# Designing a Minibinder Against an HTH luxR-Type Domain, One Mutation at a Time

The target here is an HTH luxR-type domain-containing protein from Enterococcus. Domains of this family typically bind DNA through a helix-turn-helix. The binder is a 77-residue minibinder, and this post follows it through a series of designs, each built on the best one so far, which we call the reference.

Every structure and every binding effect described here was computed; none was measured in a lab.

Target sequence: MKTEFAGITSYFQNEVKKYRVDLVVNRKHYQKRGFTTLESARKYRNELEEKYKKTVQVNADDIVRTYLNSSSIRETAIHHDMSRQKVRKILITEGVYSTPQSVKINELLASGYTTQEVADKLSVTVGTVNNLAAYRKGEYDVGKK

Starting binder: SEKMEELLQEFFESLEEWDKKGGSKQELMSIAEMAIIDMLEELKIEDIKEGIKVGKEIAKKMGKFEEAFDLLEKLLQ

Predicted starting complex, target first:
């Protein structure tokens, strides 16, 4: 929903409207302010996301490779010393694994429903919705906890 | 089966952690829902039903977590 403006806020300095980028990637906080246009703030945010997105994709590529070789989420999780849930979520994000339920969940989330609304519509818990949802843009390294 | 035994072990481990954290009903339901998903990825329904039956007997002997297995049965209906 807020992906185009994620991490960007406006404020007034001496009655001039300015923009601030405030983004958390890999548990690090990146902040820059003083942008005079929304476009320049978005450009900075996008460049930052692209830089760290490449780092995350390298890790995801290893997980996908293991899964494609084994056809097993269980074996992939063991190989990478990760939980099944985290592996599954990465594989859903990369488009390599899906179920009818995960497809429905992610279609509803893409349509703008909240996780609670999706849980209510599908008669499952919010925990299940979160476990089967693709990672959102900018969240990829956070799933490594 | 070997796969079912591993999945049951993981389920019991999740239940022990859930119990330590205060044991909310909403979280228990989520754990059960994800356990069913994990089992369906690896096993046929007939094998899952038999494994849940075995797991429920273990829970009875332990004196705890029977309710978690009742949830698994309901989710497979």
């Amino acid at each position: 929903m807020k992906t185009e403006f994620a991490g960007i806020t406006s404020y007034f300095q001496n009655e001039v409207k300015k923009y601030r980028v405030d983004l958390v990637v890999n548990r690090k906080h990146y902040q820059k302010r003083g942008f005079t246009t929304l476009e320049s703030a978005r450009k900075y945010r996008n460049e930052l996301e692209e830089k760290y997105k490449k780092t995350v994709q390298v890790n995801a590529d290893d997980i996908v490779r293991t899964y494609l070789n084994s056809s097993s989420i269980r074996e992939t999780a063991i190989h990478h010393d990760m939980s099944r849930q985290k592996v599954r979520k990465i594989l859903i994000t990369e488009g390599v694994y899906s179920t009818p339920q995960s497809v429905k969940i992610n279609e509803l989330l893409a349509s703008g429903y909240t996780t609670q609304e999706v849980a209510d519509k599908l008669s499952v818990t919010v925990g299940t919705v979160n476990n089967l949802a693709a990672y959102r843009k900018g969240e990829y390294d956070v799933g490594k906890k | 089966s070997e796969k079912m035994e591993e999945l049951l072990q993981e389920f019991f481990e999740s239940l022990e952690e859930w119990d330590k954290k205060g044991g909310s009903k909403q979280e228990l339901m989520s754990i059960a829902e994800m356990a069913i998903i994990d089992m369906l990825e690896e096993l046929k329904i007939e094998d899952i039903k038999e494994g849940i039956k075995v797991g429920k007997e273990i829970a009875k002997k332990m004196g705890k977590f029977e309710e978690a297995f009742d949830l698994l049965e309901k989710l497979l209906q």

## How the starting design sits

Two binder helices face the target in the modelled complex. Helix 1 offers two acids: E6 forms a salt bridge with the target's R74, and E10 forms one with R84. Helix 2 does more of the work. Near its start, M29 and S30 pack on T125, in a target loop. E33 packs on V124 and T125, and its side chain hydrogen-bonds to T125 and T128 as well as to the backbone of T125. M34 packs on T128 and N131. Further along, D38 and E41 both form salt bridges with R88, and E41 also packs on and hydrogen-bonds to Y97.

So the target shows the binder two kinds of surface: a group of arginines (R74, R84, R88), and a more polar stretch running from V124 to N131.

## The far end of helix 2

The first design carried E2K, Q26N and E41D. It is predicted to bind better than the starting design, and it became the new reference. E2 had no steady contact with the target, nor did K2, and Q26 had only grazed T125, a touch that N26 lacked. At position 41, the shorter acid kept the salt bridge with R88 and the hydrogen bond to Y97, while its packing moved from Y97 to I73. Elsewhere, E10 gained a salt bridge with R74, and I37 came to pack on R88 and T128, while S30 and M34 lost their packing on T125 and T128. Keeping the negative charge at 41 probably suits R88, but the three mutations came together and can't be credited separately.

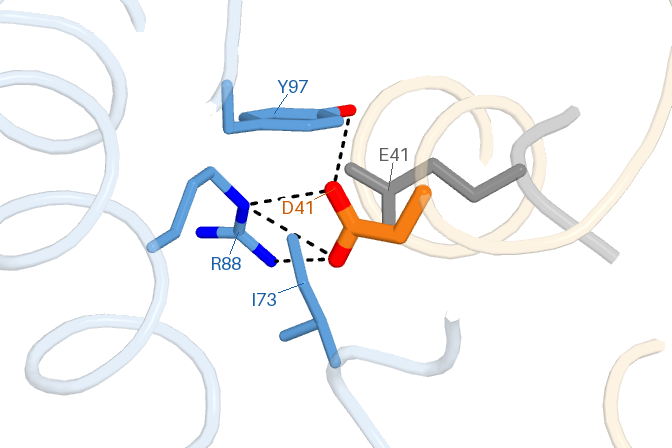
Close-up of E41D near the target's I73, R88 and Y97, with the old side chain in gray, the new one in orange and the target's residues in blue. Throughout, dashed lines are the polar contacts of just the one model drawn; the description keeps to bonds found in a majority of the models.

Next came D41S with E42T. This design scores far below the reference, which stayed in place. In the reference, D41 held R88 and Y97, while the neighbouring E42 hydrogen-bonded to S72 and to the backbone of I73 and R74, and packed on S72 and R74. With both acids replaced, the model could not place the binder with confidence, so there are no new contacts to compare. Serine and threonine are polar but uncharged, and the likely cost is the loss of negative charge beside arginines.

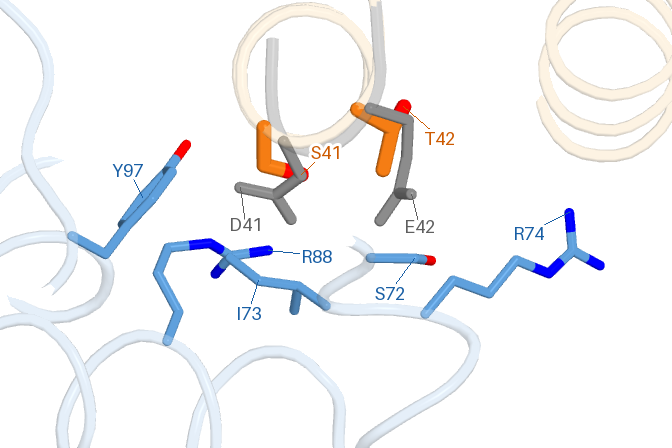
Close-up of D41S and E42T, laid onto the earlier design's pose, near the target's S72, I73, R74, R88 and Y97.

## Acids facing the arginines

E10K and D38E were tried together. The modelled interface deteriorates badly, and the reference was kept. E10 had been forming salt bridges with R74 and R84, and D38 one with R88. No trustworthy placement came out for the new pair. Lysine puts a positive charge where two arginines sit, which should repel; D38E keeps its charge, so its own share in the result is unclear.

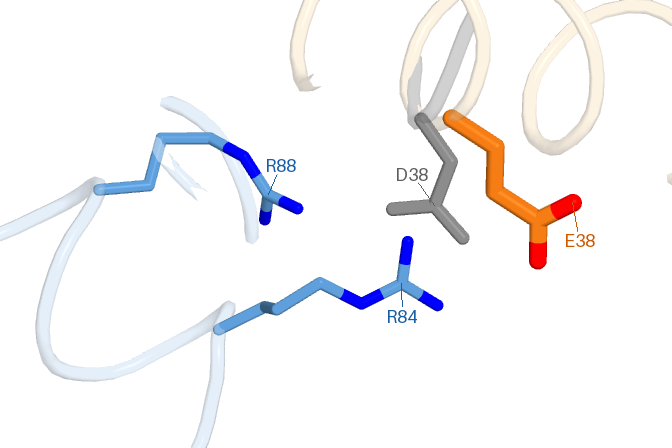
Close-up of D38E near the target's R84 and R88.

The following design paired M34L with E42Q. It is predicted to bind far worse, so the reference did not change. M34 had been packing on N131, and E42 had its contacts with S72, I73 and R74. The binder's position was again uncertain in the model. Glutamine can still hydrogen-bond but has no charge to offer R74, which may matter; leucine is about as greasy as methionine, and the contacts don't show whether it did any harm.

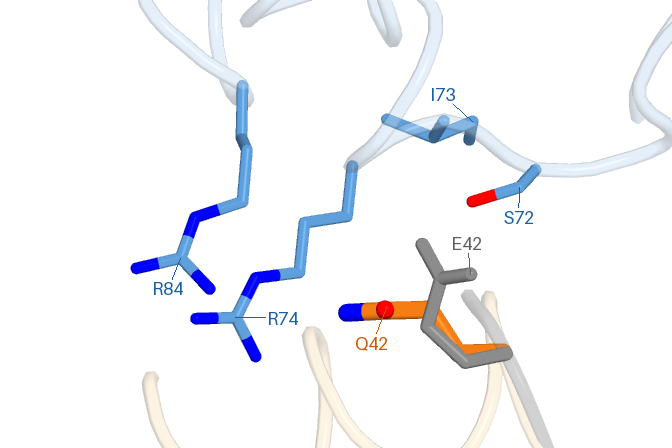
Close-up of E42Q, laid onto the earlier design's pose, near the target's S72, I73, R74 and R84.

Another design changed three acids at once: E10Q, D38Q and E42S. It scores far below the reference, which carried on unchanged. Between them, these acids had reached R74, R84 and R88, and E42 had also bonded to S72 and I73. The model gave no dependable pose for the variant. Removing three negative charges from a surface rich in arginine is a plausible cause, though the design can't say which loss weighed most.

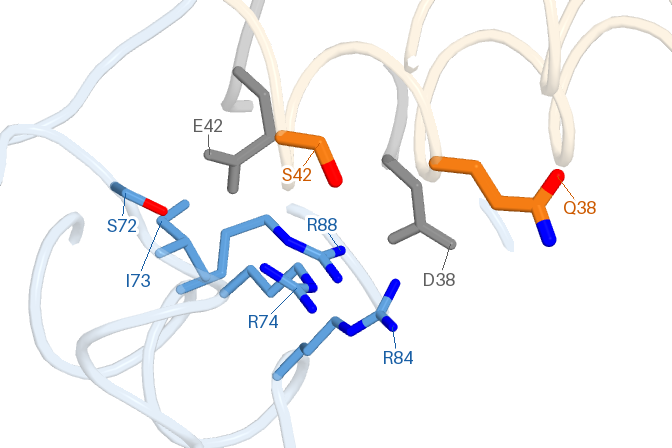
Close-up of D38Q and E42S near the target's S72, I73, R74, R84 and R88.

## The middle of helix 2, against the target's loop

The next set was E6W, E33Q and M34Y. This design is predicted to bind worse than the reference, though this time the drop was not a large one, and the reference stayed. Here the model did give a clear pose. W6 packed on R74 but, being uncharged, gave up the salt bridge E6 had made. Q33 kept its hydrogen bonds to T125 and T128 and its packing on V124, but not its packing on T125. Y34 packed on G127 as well as N131, and I37 also came to rest on N131. The missing charge at position 6 may explain part of the drop; the bundle doesn't settle it.

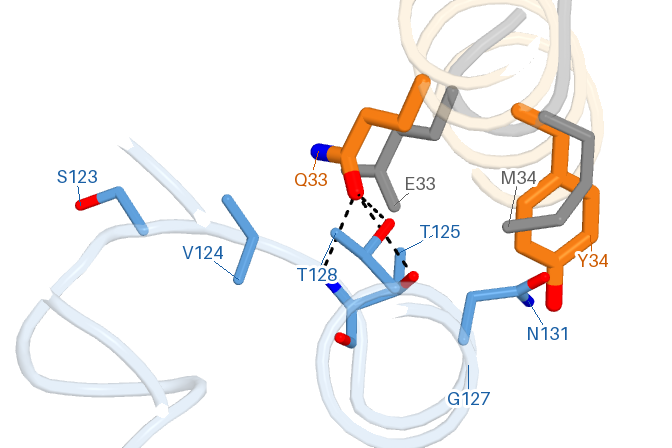
Close-up of E33Q and M34Y near the target's S123, V124, T125, G127, T128 and N131.

S30Y, L40Q and E42I were then made together. The modelled interface improves, and this design became the new reference. S30 had only grazed T125, whereas Y30 packed on T125, G127 and T128 and hydrogen-bonded to N131. L40's slight touch on Y97 disappeared with Q40, and I42 made none of E42's contacts. Nearby, M34 again packed on T128, D38 packed on R84, and D41 packed on Y97 instead of I73, while I37 left T128. Tyrosine's size and its hydroxyl are a likely source of the gain, since the other two replacements added no contacts of their own.

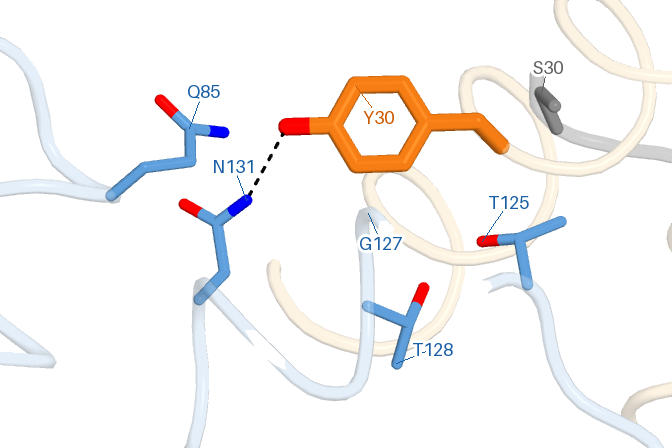
Close-up of S30Y near the target's Q85, T125, G127, T128 and N131.

The design after that combined L7Q, Y30F and E33S. It is predicted to bind far worse, leaving the reference as it was. L7 had barely reached R74, while Y30 and E33 together covered much of the stretch from V124 to N131. The model found no pose it could stand behind. Phenylalanine lacks the hydroxyl that tyrosine used with N131, and serine is much shorter than glutamate, so either change could have hurt.

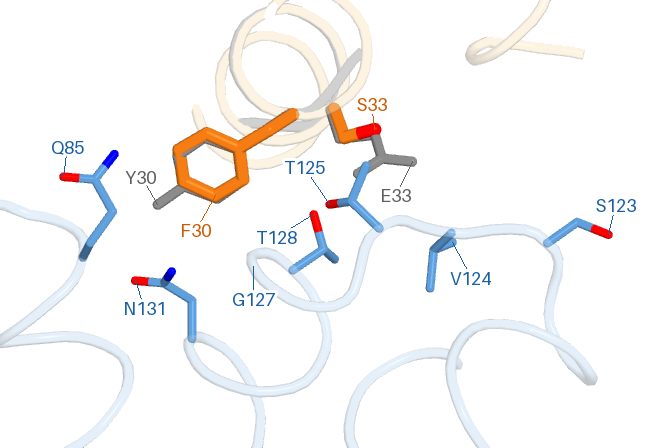
Close-up of Y30F and E33S, laid onto the earlier design's pose, near the target's Q85, S123, V124, T125, G127, T128 and N131.

E16K and E33Q made up the next design. Its score falls far below the reference, which was retained. E16 had no steady contact with the target, while E33 had its full set with V124, T125 and T128. The model left the binder's placement in doubt. Glutamine is close to glutamate in size but uncharged, so charge at 33 may matter; still, E16K came along with it and can't be ruled out.

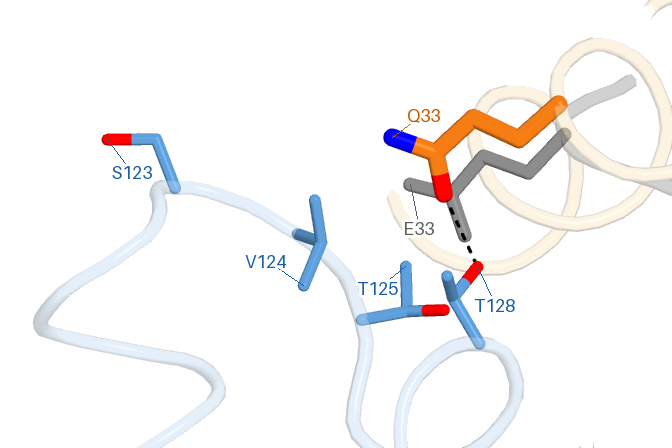
Close-up of E33Q near the target's S123, V124, T125 and T128.

Then came E6D, Y30D and E33I. The predicted binding is far worse, and the reference held. E6 had its salt bridge with R74, Y30 its packing and its bond to N131, and E33 its hydrogen bonds to the threonines. No reliable pose emerged. Isoleucine cannot hydrogen-bond through its side chain, and aspartate lacks tyrosine's aromatic bulk; both are reasonable suspects.

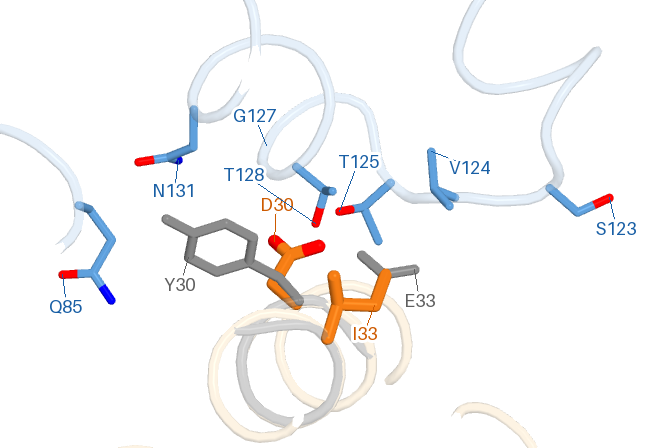
Close-up of Y30D and E33I, laid onto the earlier design's pose, near the target's Q85, S123, V124, T125, G127, T128 and N131.

Y30W and E33L were tested as a pair. This design, too, scores far below the reference, which remained. The residues replaced were again the tyrosine bonded to N131 and the glutamate bonded to T125 and T128, and the model could not settle where the binder sits. Leucine offers those threonines no hydrogen bond, a likely problem, while the effect of tryptophan can't be separated here.

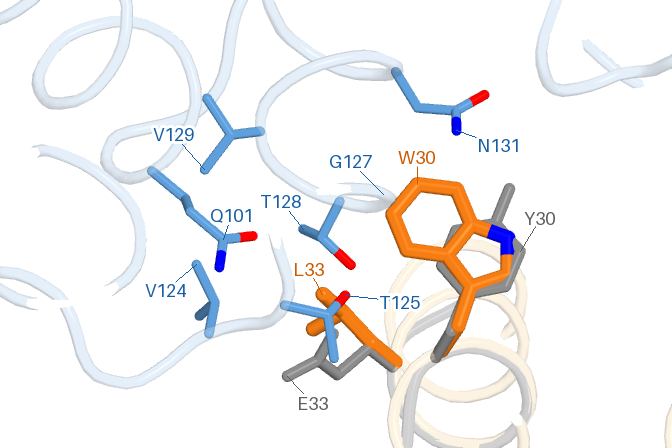
Close-up of Y30W and E33L, laid onto the earlier design's pose, near the target's Q101, V124, T125, G127, T128, V129 and N131.

A further design joined E10I, E33I and D41E. It is predicted to bind far worse, and the reference stood. E10 had bridged R74 and R84, E33 had held T125 and T128, and D41 had held R88 and Y97. The resulting pose was too uncertain to read. Two acids became greasy side chains, which probably cost more than D41E, where the charge is kept.

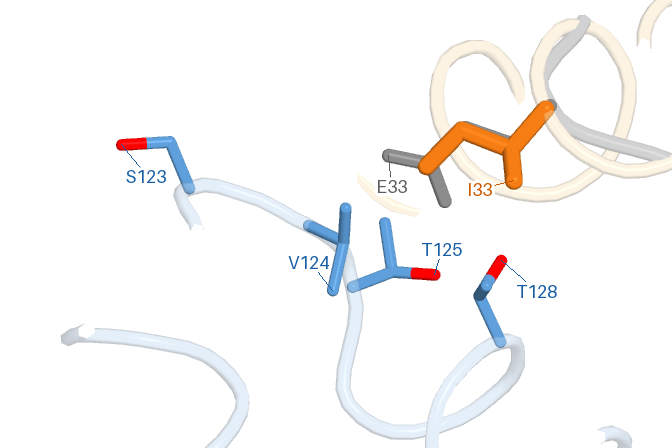
Close-up of E33I, laid onto the earlier design's pose, near the target's S123, V124, T125 and T128.

## Beyond the contacts, and position 34

L43A was made alone. It is predicted to bind better, and it became the new reference. Position 43 lies in the loop after helix 2, and neither leucine nor alanine had a steady contact with the target. The credit belongs to this mutation, but the contacts don't explain it.

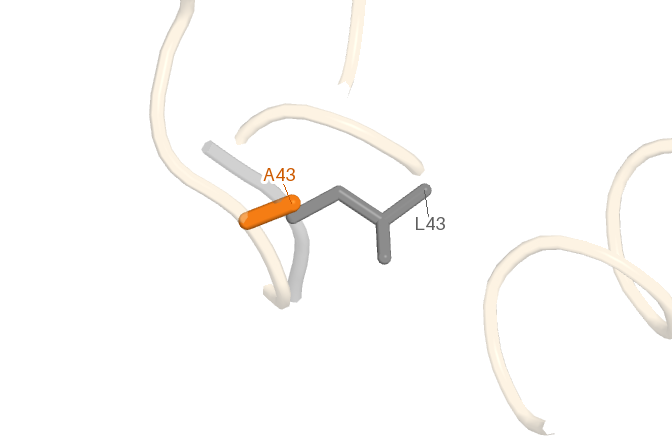
Close-up of L43A, with no target residue close enough to be drawn.

S14K and M34N followed as a pair. The design scores above the reference and took its place. Position 14, on helix 1, had no steady contact before or after. M34 had been packing on Q85, T128 and N131; N34 packed on Q85 alone, and Y30 let go of T125. The interface therefore improves in prediction while losing contacts, which the contacts can't account for. At least, a large greasy side chain at 34 doesn't seem to be required.

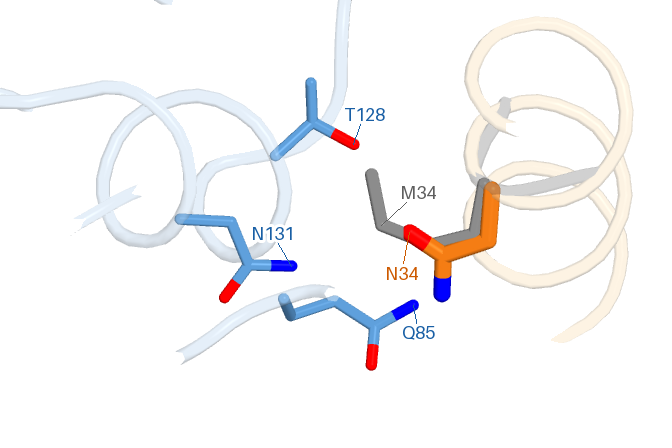
Close-up of M34N near the target's Q85, T128 and N131.

## Both surfaces revisited

L7V, I37L and D38Q came next. The predicted binding is far worse, so the reference was kept. L7 had only brushed R74 and R84, I37 had packed on R88, and D38 had formed salt bridges with both R84 and R88. The model offered no convincing pose. Of the three mutations, D38Q is the one that removes a charge facing two arginines, which makes it the likeliest cause, though not a proven one.

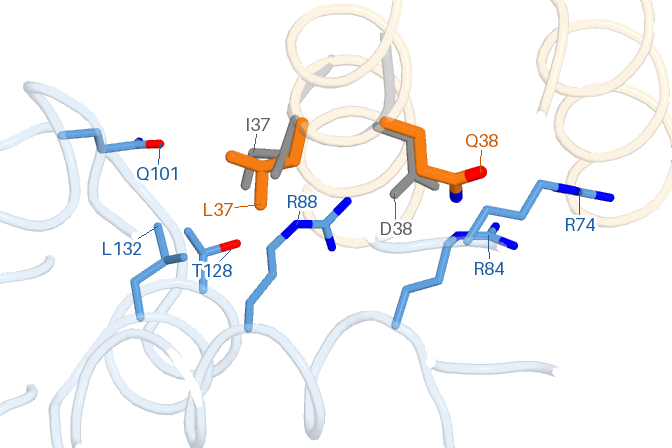
Close-up of I37L and D38Q, laid onto the earlier design's pose, near the target's R74, R84, R88, Q101, T128 and L132.

E33L was then tried by itself. It is predicted to bind far worse, and the reference was unchanged. With E33, the side chain had hydrogen-bonded to T125 and T128 and packed on V124 and T125. With L33, the binder settled in a different pose, where the leucine packed on Q85. Since nothing else was altered, the drop belongs to this mutation, and the lost hydrogen bonds are the natural explanation.

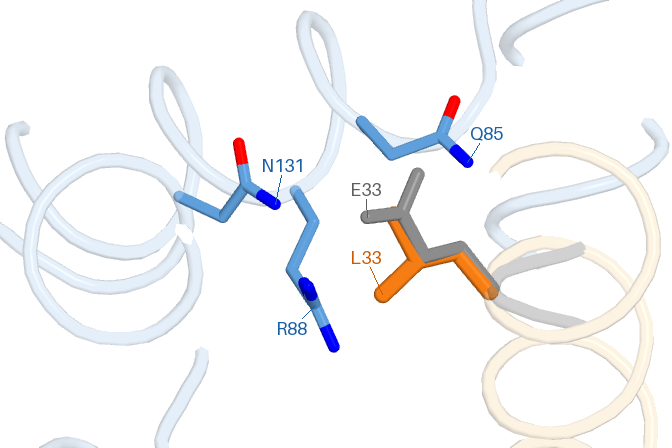
Close-up of E33L, with the old binder laid onto the new pose, near the target's Q85, R88 and N131.

Another design combined Y30S, N34M and D41E. It scores far below the reference, which was not replaced. Y30 had packed on G127 and hydrogen-bonded to N131; S30 packed only on T125. M34 barely met T128 and N131, where N34 had packed on Q85. E41 kept the salt bridge with R88 and both contacts with Y97, and added packing on I73, while I37 picked up L132. The loss of tyrosine's reach to N131 is the most visible deficit, but three mutations share the result.

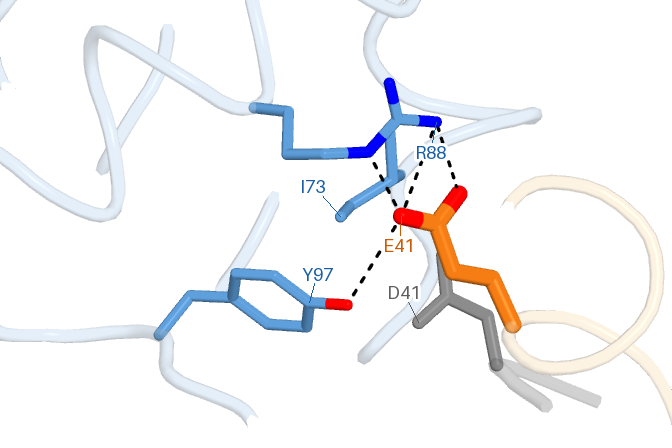
Close-up of D41E near the target's I73, R88 and Y97.

## The best design

The best design overall is the one that introduced S14K and M34N. It differs from the starting binder by E2K, S14K, Q26N, S30Y, M34N, L40Q, E41D, E42I and L43A, and it is predicted to bind far better.

Final binder: SKKMEELLQEFFEKLEEWDKKGGSKNELMYIAENAIIDMQDIAKIEDIKEGIKVGKEIAKKMGKFEEAFDLLEKLLQ

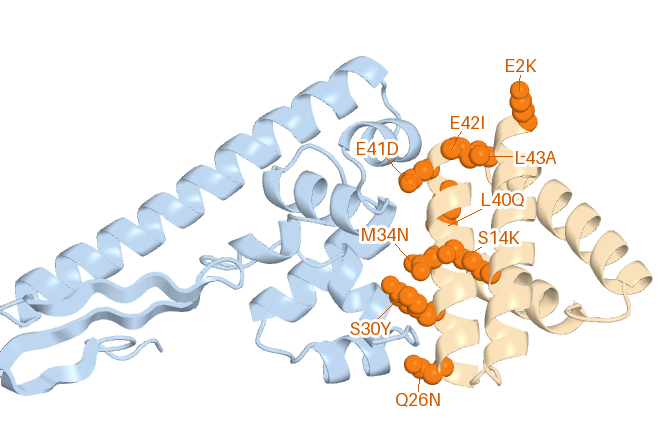
The whole final complex, with the target in pale blue, the binder in pale orange and the side chains that differ from the start as orange spheres.

## What this target wants from a binder

The predictions favor, above all, glutamate at position 33. It packs on V124 and T125 and hydrogen-bonds to T125 and T128. Glutamine, serine, isoleucine and leucine all appeared in designs that scored lower, and leucine did so on its own, with a large drop. Glutamine kept the hydrogen bonds in one clear pose, yet neither design carrying it improved.

Position 30 favors tyrosine, which is large, aromatic and able to hydrogen-bond to N131. It arrived in an improved design, and the return to serine came with a large loss. Phenylalanine, tryptophan and aspartate also fared badly, but always alongside a change at 33, so they remain unproven.

The target's arginines call for acids. E6 faces R74, E10 faces R74 and R84, D38 faces R84 and R88, and D41 faces R88 while also meeting Y97. Every design that altered 6, 10 or 38 scored lower, though always with other mutations in the mix. Lysine at 10 is the clearest thing to avoid, because it sets like charges against each other. Keeping the charge is no guarantee: aspartate at 6 and glutamate at 38 or 41 also sat in designs that fell far behind. At 41, aspartate is the better-supported acid.

Other positions are more forgiving. At 34, asparagine appeared in the best design, while leucine, tyrosine and a return to methionine all came in weaker ones. At 42, serine, threonine and glutamine sat in poor designs, but isoleucine was part of an improved one despite making no steady contact, so an acid there seems dispensable in the right company. And L43A is a reminder that a residue off the interface can still shift the prediction, even when the contacts don't say why.